# Designing a minibinder for a commelinid fibronectin type III-like domain-containing protein

The target is a fibronectin type III-like domain-containing protein from commelinids.

Target sequence: MTDMRMRADPATGYPGRTYRFYNGKPVYQFGYGLSYSSHSYEFAAGTATSIYLNNSLSPQAQPTDPNTLSYDIASLGFNTCGELKISATVGVKNHGPMAGRHPVLLFSRWPSTEHGRPAKQLVGFQSVHLEAGESSKVEFSLSACEHLSRVMDDGRRVLDKGSHFLIVGDEEHEISIIA

Starting binder: MRRRRSRRRRVMREHLRILLRTIKRIKKMYKQVKEEYYEYKDEGNEEEVEELEEYLEILREQLIQQFREIRELLRR

This is the structural model for those sequences.
């Protein structure tokens, strides 16, 4: 058995640990090991890639201006939000020599990031047990109005039009919100 | 004016409901991560323990942010 304890010493917090600040590049952050991580991820092909804010759902609740960049979730309404569900399936593989439990963390990222705001939010967590070399699929159920929305400075929760991303480790999956 | 007030109240209730659902999910996630944290700690898996400690801190910060957002929403 090979001893793989070549990770950074806890007493040397700087070299073995990138400071916990977000700079738009999630390297050495939550849900991601170093480049020698024993686990890899991929989004399954059936994971949604587009969400349409369809005019046929609620004409009174729907913005009519095609230049609108964000939609107040209260204006979309309960019924429309109930139909904006997302199923994301994440494949995870244990490349390591040992069986064990592995935390799978799913984040979402908004289309545009302003300085001083979090770049992403944690939207899902599941733990899986994987034997050495084993692959498994983990399924997350999300709602666009709950998991892809953000809060404005005035307290309104809005859903941005455009490219959102689901993130697990270094893998990203685009979900386009189209109006 | 009364139509405007009635719509504003409905909008506030929708936002509050979604924020409260978000809080419920964050609390559930925190409990799950915390249980895993103690299991990894008992097993001596220090790398995973340190990683999970970071996630617990982030979940705590997300939860605090949701309560701040509720306070701002009610102030309106």
């Amino acid at each position: 058995m090979t001893d793989m304890r070549m990770r950074a010493d806890p007493a040397t917090g700087y070299p073995g640990r990138t400071y916990r600040f977000y700079n738009g590049k999630p390297v050495y952050q939550f849900g991601y090991g170093l480049s020698y991580s024993s686990h890899s991820y991929e989004f399954a092909a059936g994971t949604a890639t587009s969400i349409y804010l369809n005019n046929s759902l609620s004409p009174q609740a729907q913005p009519t201006d095609p230049n609108t960049l964000s939609y107040d979730i209260a204006s979309l309404g309960f019924n429309t939000c109930g139909e904006l569900k997302i199923s994301a399936t994440v494949g995870v593989k244990n490349h390591g020599p040992m069986a064990g439990r592995h935390p799978v963390l799913l984040f979402s990222r908004w289309p545009s990031t302003e300085h001083g705001r979090p770049a992403k939010q944690l939207v899902g967590f599941q733990s899986v047990h994987l034997e050495a070399g084993e692959s498994s699929k983990v399924e997350f159920s999300l709602s666009a109005c709950e998991h892809l929305s953000r809060v404005m400075d005035d307290g309104r929760r809005v859903l941005d039009k455009g490219s959102h991303f689901l993130i697990v480790g270094d893998e990203e999956h685009e979900i386009s919100i189209i109006a | 004016m009364r139509r405007r007030r009635s719509r504003r109240r409905r909008v506030m209730r929708e936002h509050l409901r979604i924020l409260l659902r978000t809080i419920k999910r964050i609390k559930k996630m925190y409990k799950q991560v915390k249980e895993e944290y103690y299991e990894y700690k008992d097993e001596g898996n220090e790398e995973e323990v340190e990683e999970l400690e970071e996630y617990l801190e982030i979940l705590r910060e997300q939860l605090i942010q949701q309560f701040r957002e509720i306070r701002e929403l009610l102030r309106r």

All structures and binding effects described here are predicted by computation, and none has been measured.

Round 1. Q: How do I26Y in the binder's first helix and Q66E in its second affect the starting design? A: They bring a predicted gain. I26 had no lasting target contact, whereas Y26 hydrogen-bonds to target Q121. At binder position 66, a hydrogen bond to target R157 becomes a salt bridge. Either the added hydroxyl or the charge pairing could be responsible. Both mutations carry forward as the working design.

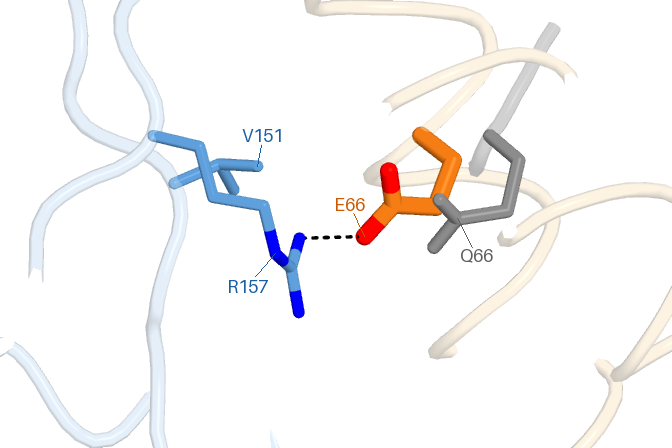
Q66E is shown near target V151 and R157, with the old side chain gray, the new one orange and target residues blue. These views use one predicted model apiece and draw its polar contacts as dashes; some don't hold up in repeat predictions, and the text doesn't count them.

Round 2. Q: What does E69A, in the binder's second helix, do to the working design? A: The predicted gain is large, and A69 stays. E69 lay against target V151 and hydrogen-bonded to the backbone of G155; alanine simply rests against both. Binder E72 also reaches target D154. A small nonpolar group probably suits this spot better than a carboxylate close to the target's acidic D153 and D154.

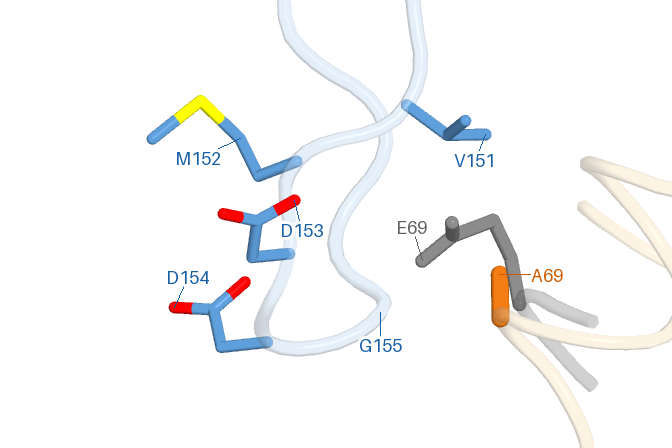
E69A is shown with target V151, D153, D154 and G155.

Round 3. Q: What follows from T22V and Y26F, both in the first helix? A: A predicted loss follows, and neither is kept. V22 leans on target R157, which T22 only grazed, while binder I18 loses that contact. F26 lacks the hydroxyl that bonded to target Q121. Each mutation removes a polar group, so either could be costly.

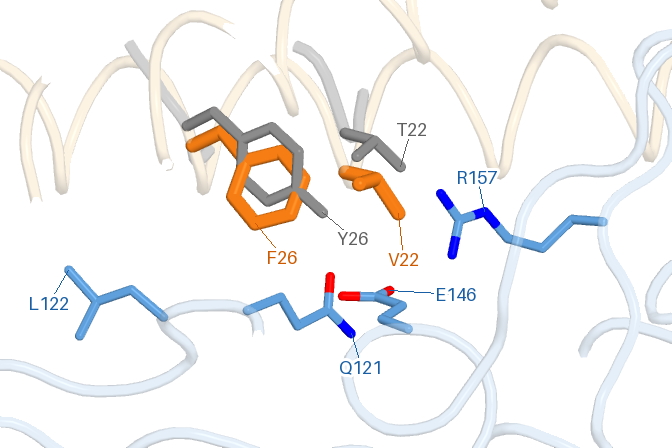
Y26F and T22V are shown with target Q121, L122, E146 and R157.

Round 4. Q: How does Q62L fare in the second helix? A: It gives a predicted loss and is dropped. Q62 lay against target Q121 and hydrogen-bonded to the backbone of L122. Leucine touches target P118 and Q121 but cannot make that bond. This strand seems to prefer a polar partner that reaches its backbone.

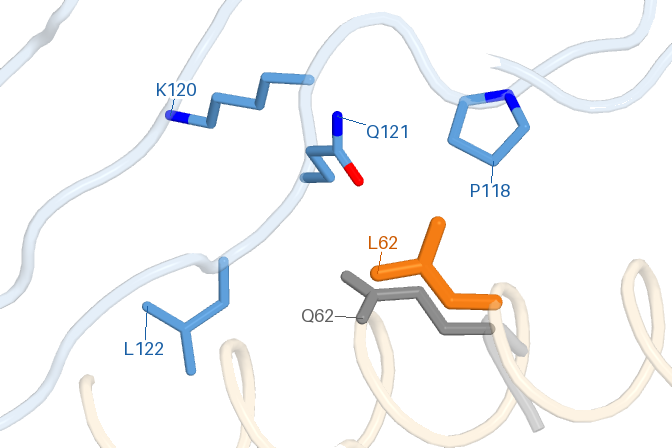
Q62L is shown with target P118, K120, Q121 and L122.

Round 5. Q: What is the effect of E14M, H15L and L19T in the first helix? A: Together they yield a predicted gain, and all join the working design. The binder shifts. M14 trades target A74 for I73 and F78, and L15 leaves A74 and R156 for I73. T19 hydrogen-bonds to target R157, which L19 only brushed. Nonpolar side chains plausibly suit the hydrophobic patch on the target's helix, but no single mutation can take the credit.

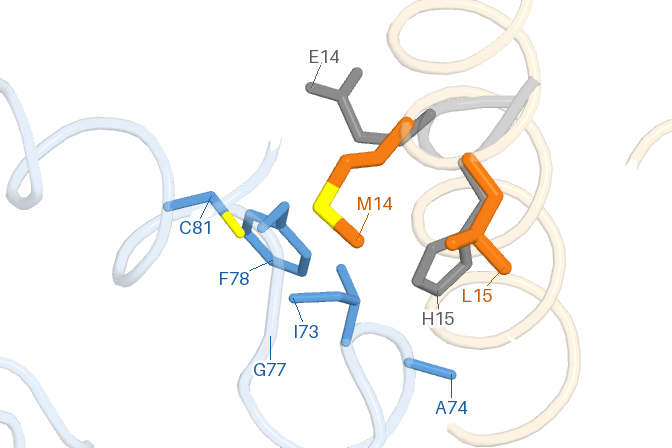
H15L and E14M are shown with target I73, A74 and F78, with the old binder laid onto the new pose.

Round 6. Q: What comes of Q32D and Y40M in the first helix, with Q62N in the second? A: The result is a large predicted loss, so all are discarded. D32 hardly reaches target F125, on which Q32 rested, and M40 gives up a faint contact with target P103. N62 bonds to the backbone of target K120 instead of L122. As the binder moves, its R25, M29 and V33 lose contacts too. The shorter side chains may seat it poorly, though their effects cannot be separated.

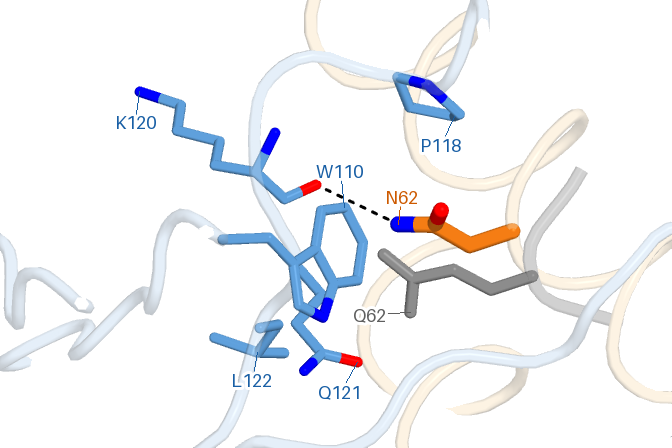
Q62N is shown with target P118, K120, Q121 and L122.

Round 7. Q: How do R25N in the first helix and A69V in the second compare with the working design? A: They register a predicted loss and are set aside. R25 bonded to the backbone of target V123 and lay against H147; N25 bonds to E146 instead. V69 still touches target V151, but binder T19 loses its bond to R157. Lost reach at 25 or added bulk at 69 could explain it.

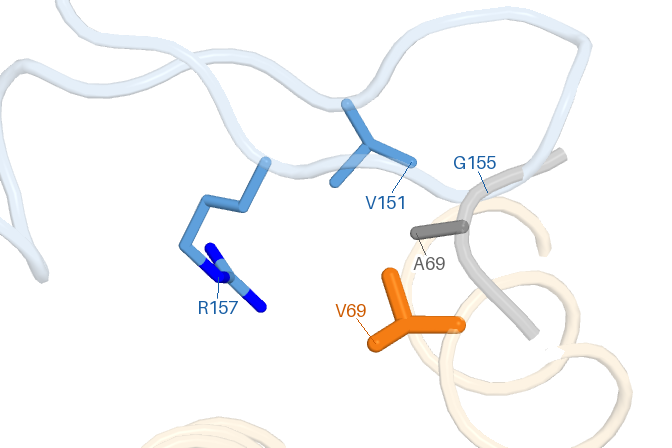
A69V is shown with target V151, G155 and R157.

Round 8. Q: What happens with E48M in the second helix? A: Predicted binding is essentially unchanged, and E48 remains. Neither side chain holds a steady contact with the target, so the swap probably has little to act on.

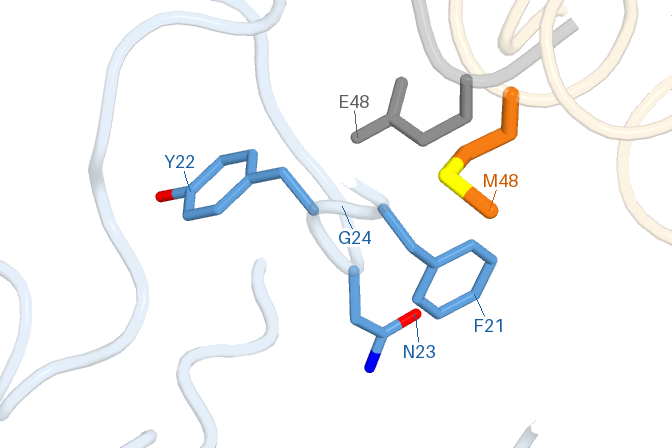
E48M is shown with target F21, Y22 and N23.

Round 9. Q: What does Q32V do in the first helix? A: Alone, it produces a predicted loss and is not adopted. Valine only skims target F125. The binder shifts, its R25 leaving target H147 and its M29 leaving V123 and G124. Glutamine's length seems to matter more here than added hydrophobicity.

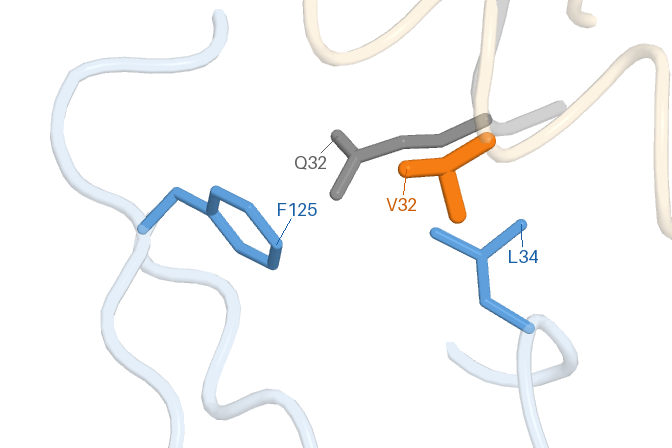
Q32V is shown with target L34 and F125, with the old binder laid onto the new pose.

Round 10. Q: How does the design respond to R25I in the first helix? A: It takes a large predicted loss, so R25 stays. Isoleucine rests on target E146, giving up the V123 backbone bond and the H147 contact. The binder moves, breaking its T19 bond to target R157 and its R68 salt bridge to D153. A branched hydrocarbon with no hydrogen-bond donor appears ill suited to this polar site.

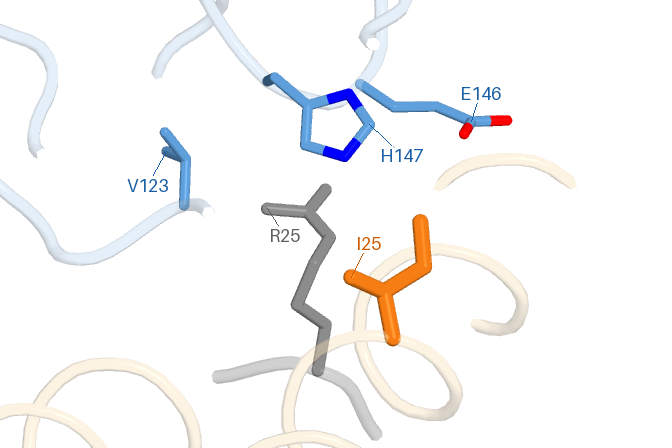
R25I is shown with target V123, E146 and H147.

Round 11. Q: What is the effect of E43K in the first helix? A: The prediction holds level, and the mutation is not kept. Neither E43 in the working design nor its lysine replacement engages the target steadily, which likely explains why reversing the charge matters so little.

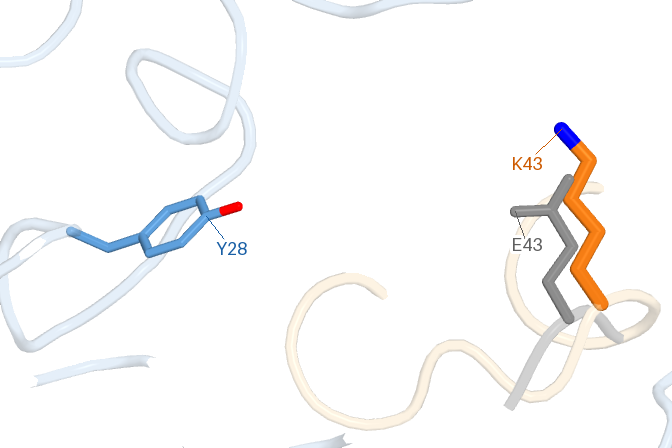
E43K is shown with target Y28.

Round 12. Q: What follows from E43M in the first helix and Q65N in the second? A: No clear predicted change follows, and the working design stands. M43 grazes target Y32, and N65 settles against V151, which Q65 only brushed. Binder R68 swaps its salt bridge with target D153 for a backbone hydrogen bond. These differences may be minor or may cancel.

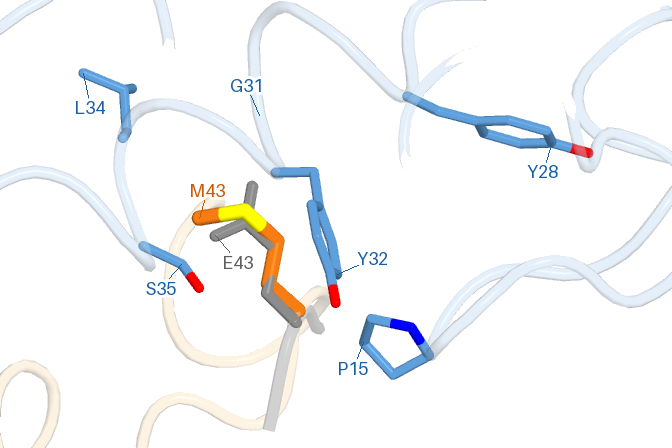
E43M is shown with target Y28, Y32 and L34.

Round 13. Q: How does V11I fare in the first helix? A: It is neutral in the prediction, and V11 is retained. Both side chains sit on target A74, so the extra carbon apparently adds little.

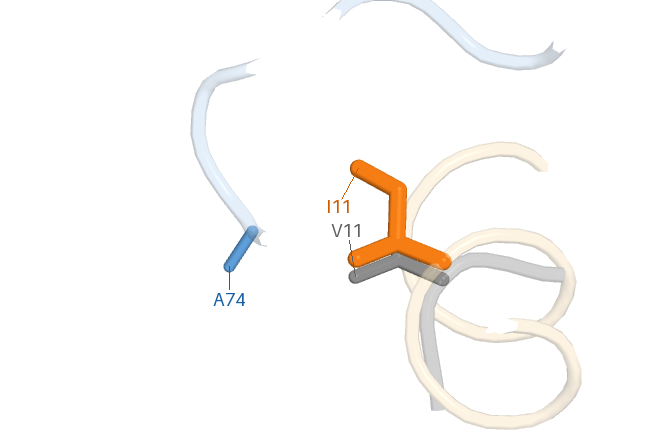
V11I is shown with target A74.

Round 14. Q: What comes of Q32F in the first helix and E61D in the second? A: A predicted loss results, and both are dropped. F32 lies on target P103 instead of F125. The binder shifts, separating its V33 from F125 and breaking its E36 salt bridge to target R101. Position 61 has no steady contact either way, so the bulky ring is the likelier cause, though it is not tested alone.

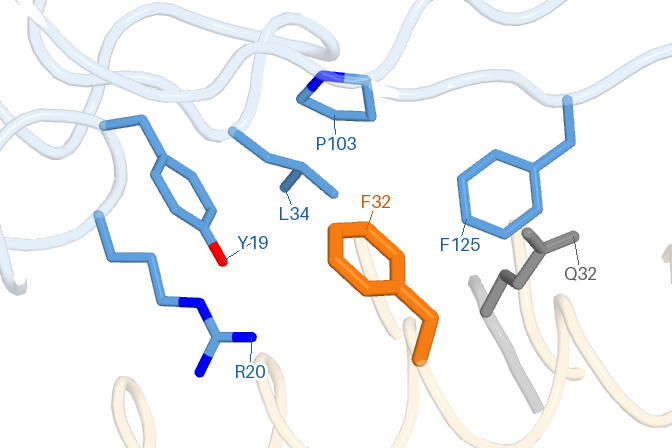
Q32F is shown with target L34, P103 and F125.

Round 15. Q: What do Y26Q in the first helix and I58Y in the second do? A: The predicted loss is large, and neither carries forward. Y26 by now only brushes target Q121 and L122, and Q26 only Q121. Y58 presses on target K120, which I58 merely grazed, and the binder moves. Losing one ring or adding the other may disturb the fit.

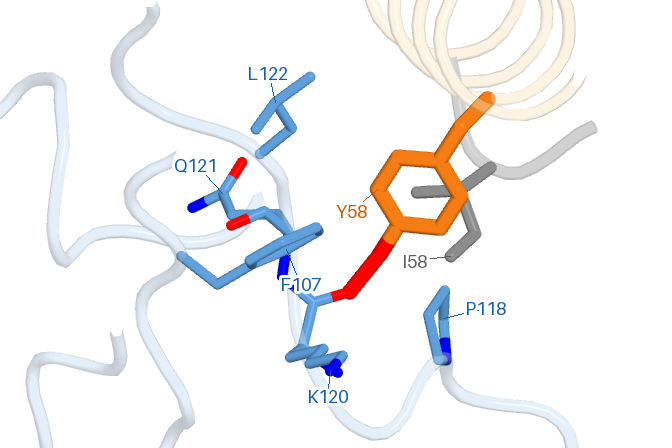
I58Y is shown with target F107, K120, Q121 and L122.

Round 16. Q: What happens with Y26F by itself in the first helix? A: Removing the hydroxyl causes a large predicted loss, so Y26 remains. Both rings only skim target Q121 and L122, and binder E36 loses its contact with target P103. The contacts do not explain so large an effect, but the preference for tyrosine agrees with rounds 3 and 15.

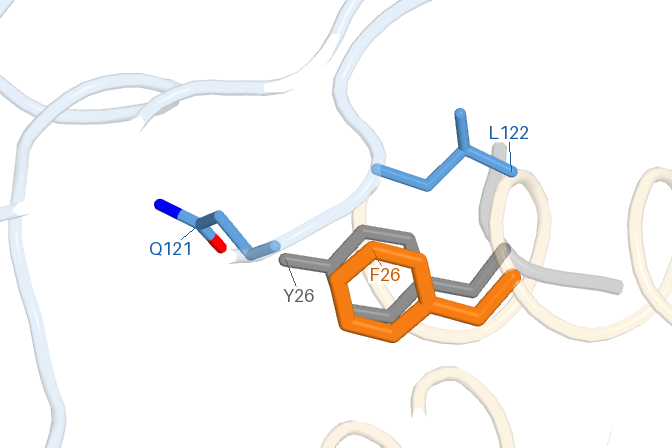
Y26F is shown with target Q121 and L122.

Round 17. Q: How does M14L compare in the first helix? A: The prediction is about even, and M14 stays. Leucine keeps the contact with target F78 and trades I73 for G77. The patch seems to accept either nonpolar shape.

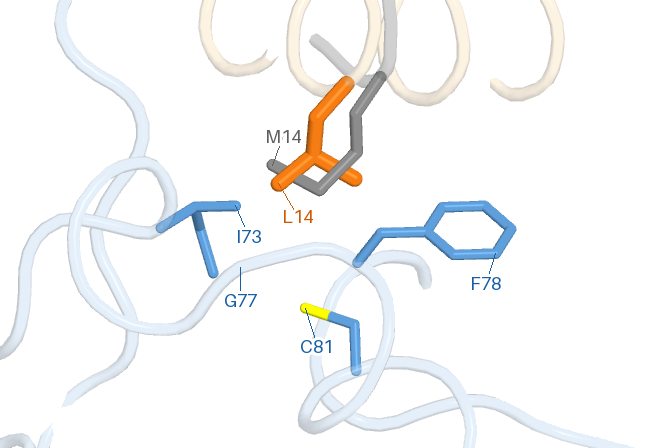
M14L is shown with target I73, G77 and F78.

Round 18. Q: What is the effect of R3S, M14F and R25N, all in the first helix? A: There is no net predicted gain or loss, and none is adopted. Position 3 makes no steady contact before or after. The binder shifts, and F14 extends beyond target I73 and F78 to G77 and C81. N25 again exchanges target V123 and H147 for a bond to E146. Broader packing at 14 may offset a cost at 25, or asparagine may simply be tolerated.

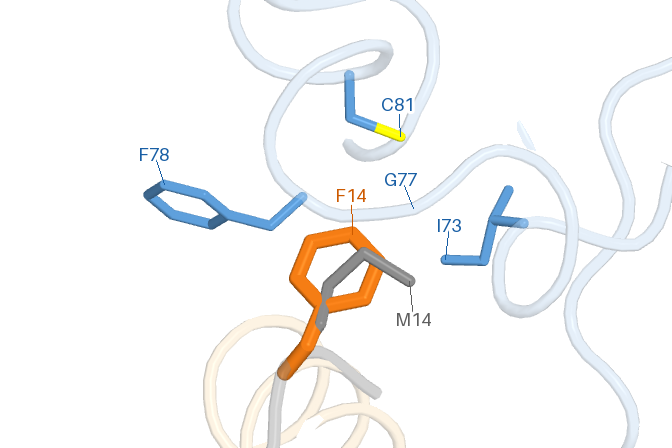
M14F is shown with target I73, G77, F78 and C81.

The best design overall is the one from round 5, carrying E14M, H15L, L19T, I26Y, Q66E and E69A. It shows a large predicted gain over the start, and its interface is modelled with confidence.

Final binder: MRRRRSRRRRVMRMLLRITLRTIKRYKKMYKQVKEEYYEYKDEGNEEEVEELEEYLEILREQLIQEFRAIRELLRR

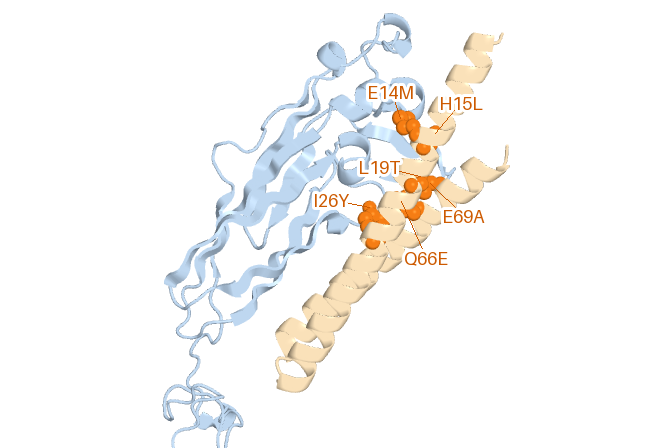
The final complex is shown with the target pale blue, the binder pale orange and side chains that differ from the start as orange spheres.

The predictions favor nonpolar side chains at binder positions 11, 14 and 15 against target I73, A74 and F78, with some freedom of shape at 11 and 14. Along the target's strands, they favor Q32 on F125, Q62 bonding to the L122 backbone and tyrosine at binder position 26. Binder R25, reaching target V123 and H147, is the best-supported choice at its position. Near target V151 they favor a small alanine at binder position 69, with binder T19 and E66 as polar partners for target R157.

Other modelled contacts are never varied, so their importance is untested. Binder M29, V33, Y55 and L59 cover the target's strands, while binder R21, E36, E39 and R68 form salt bridges with target E146, R101 and D153.

The predictions argue against glutamate at binder position 69, isoleucine at 25, leucine at 62, removing the hydroxyl at 26, and shorter or bulkier replacements for Q32. The changes tried at peripheral binder positions 43 and 48 offer no predicted benefit.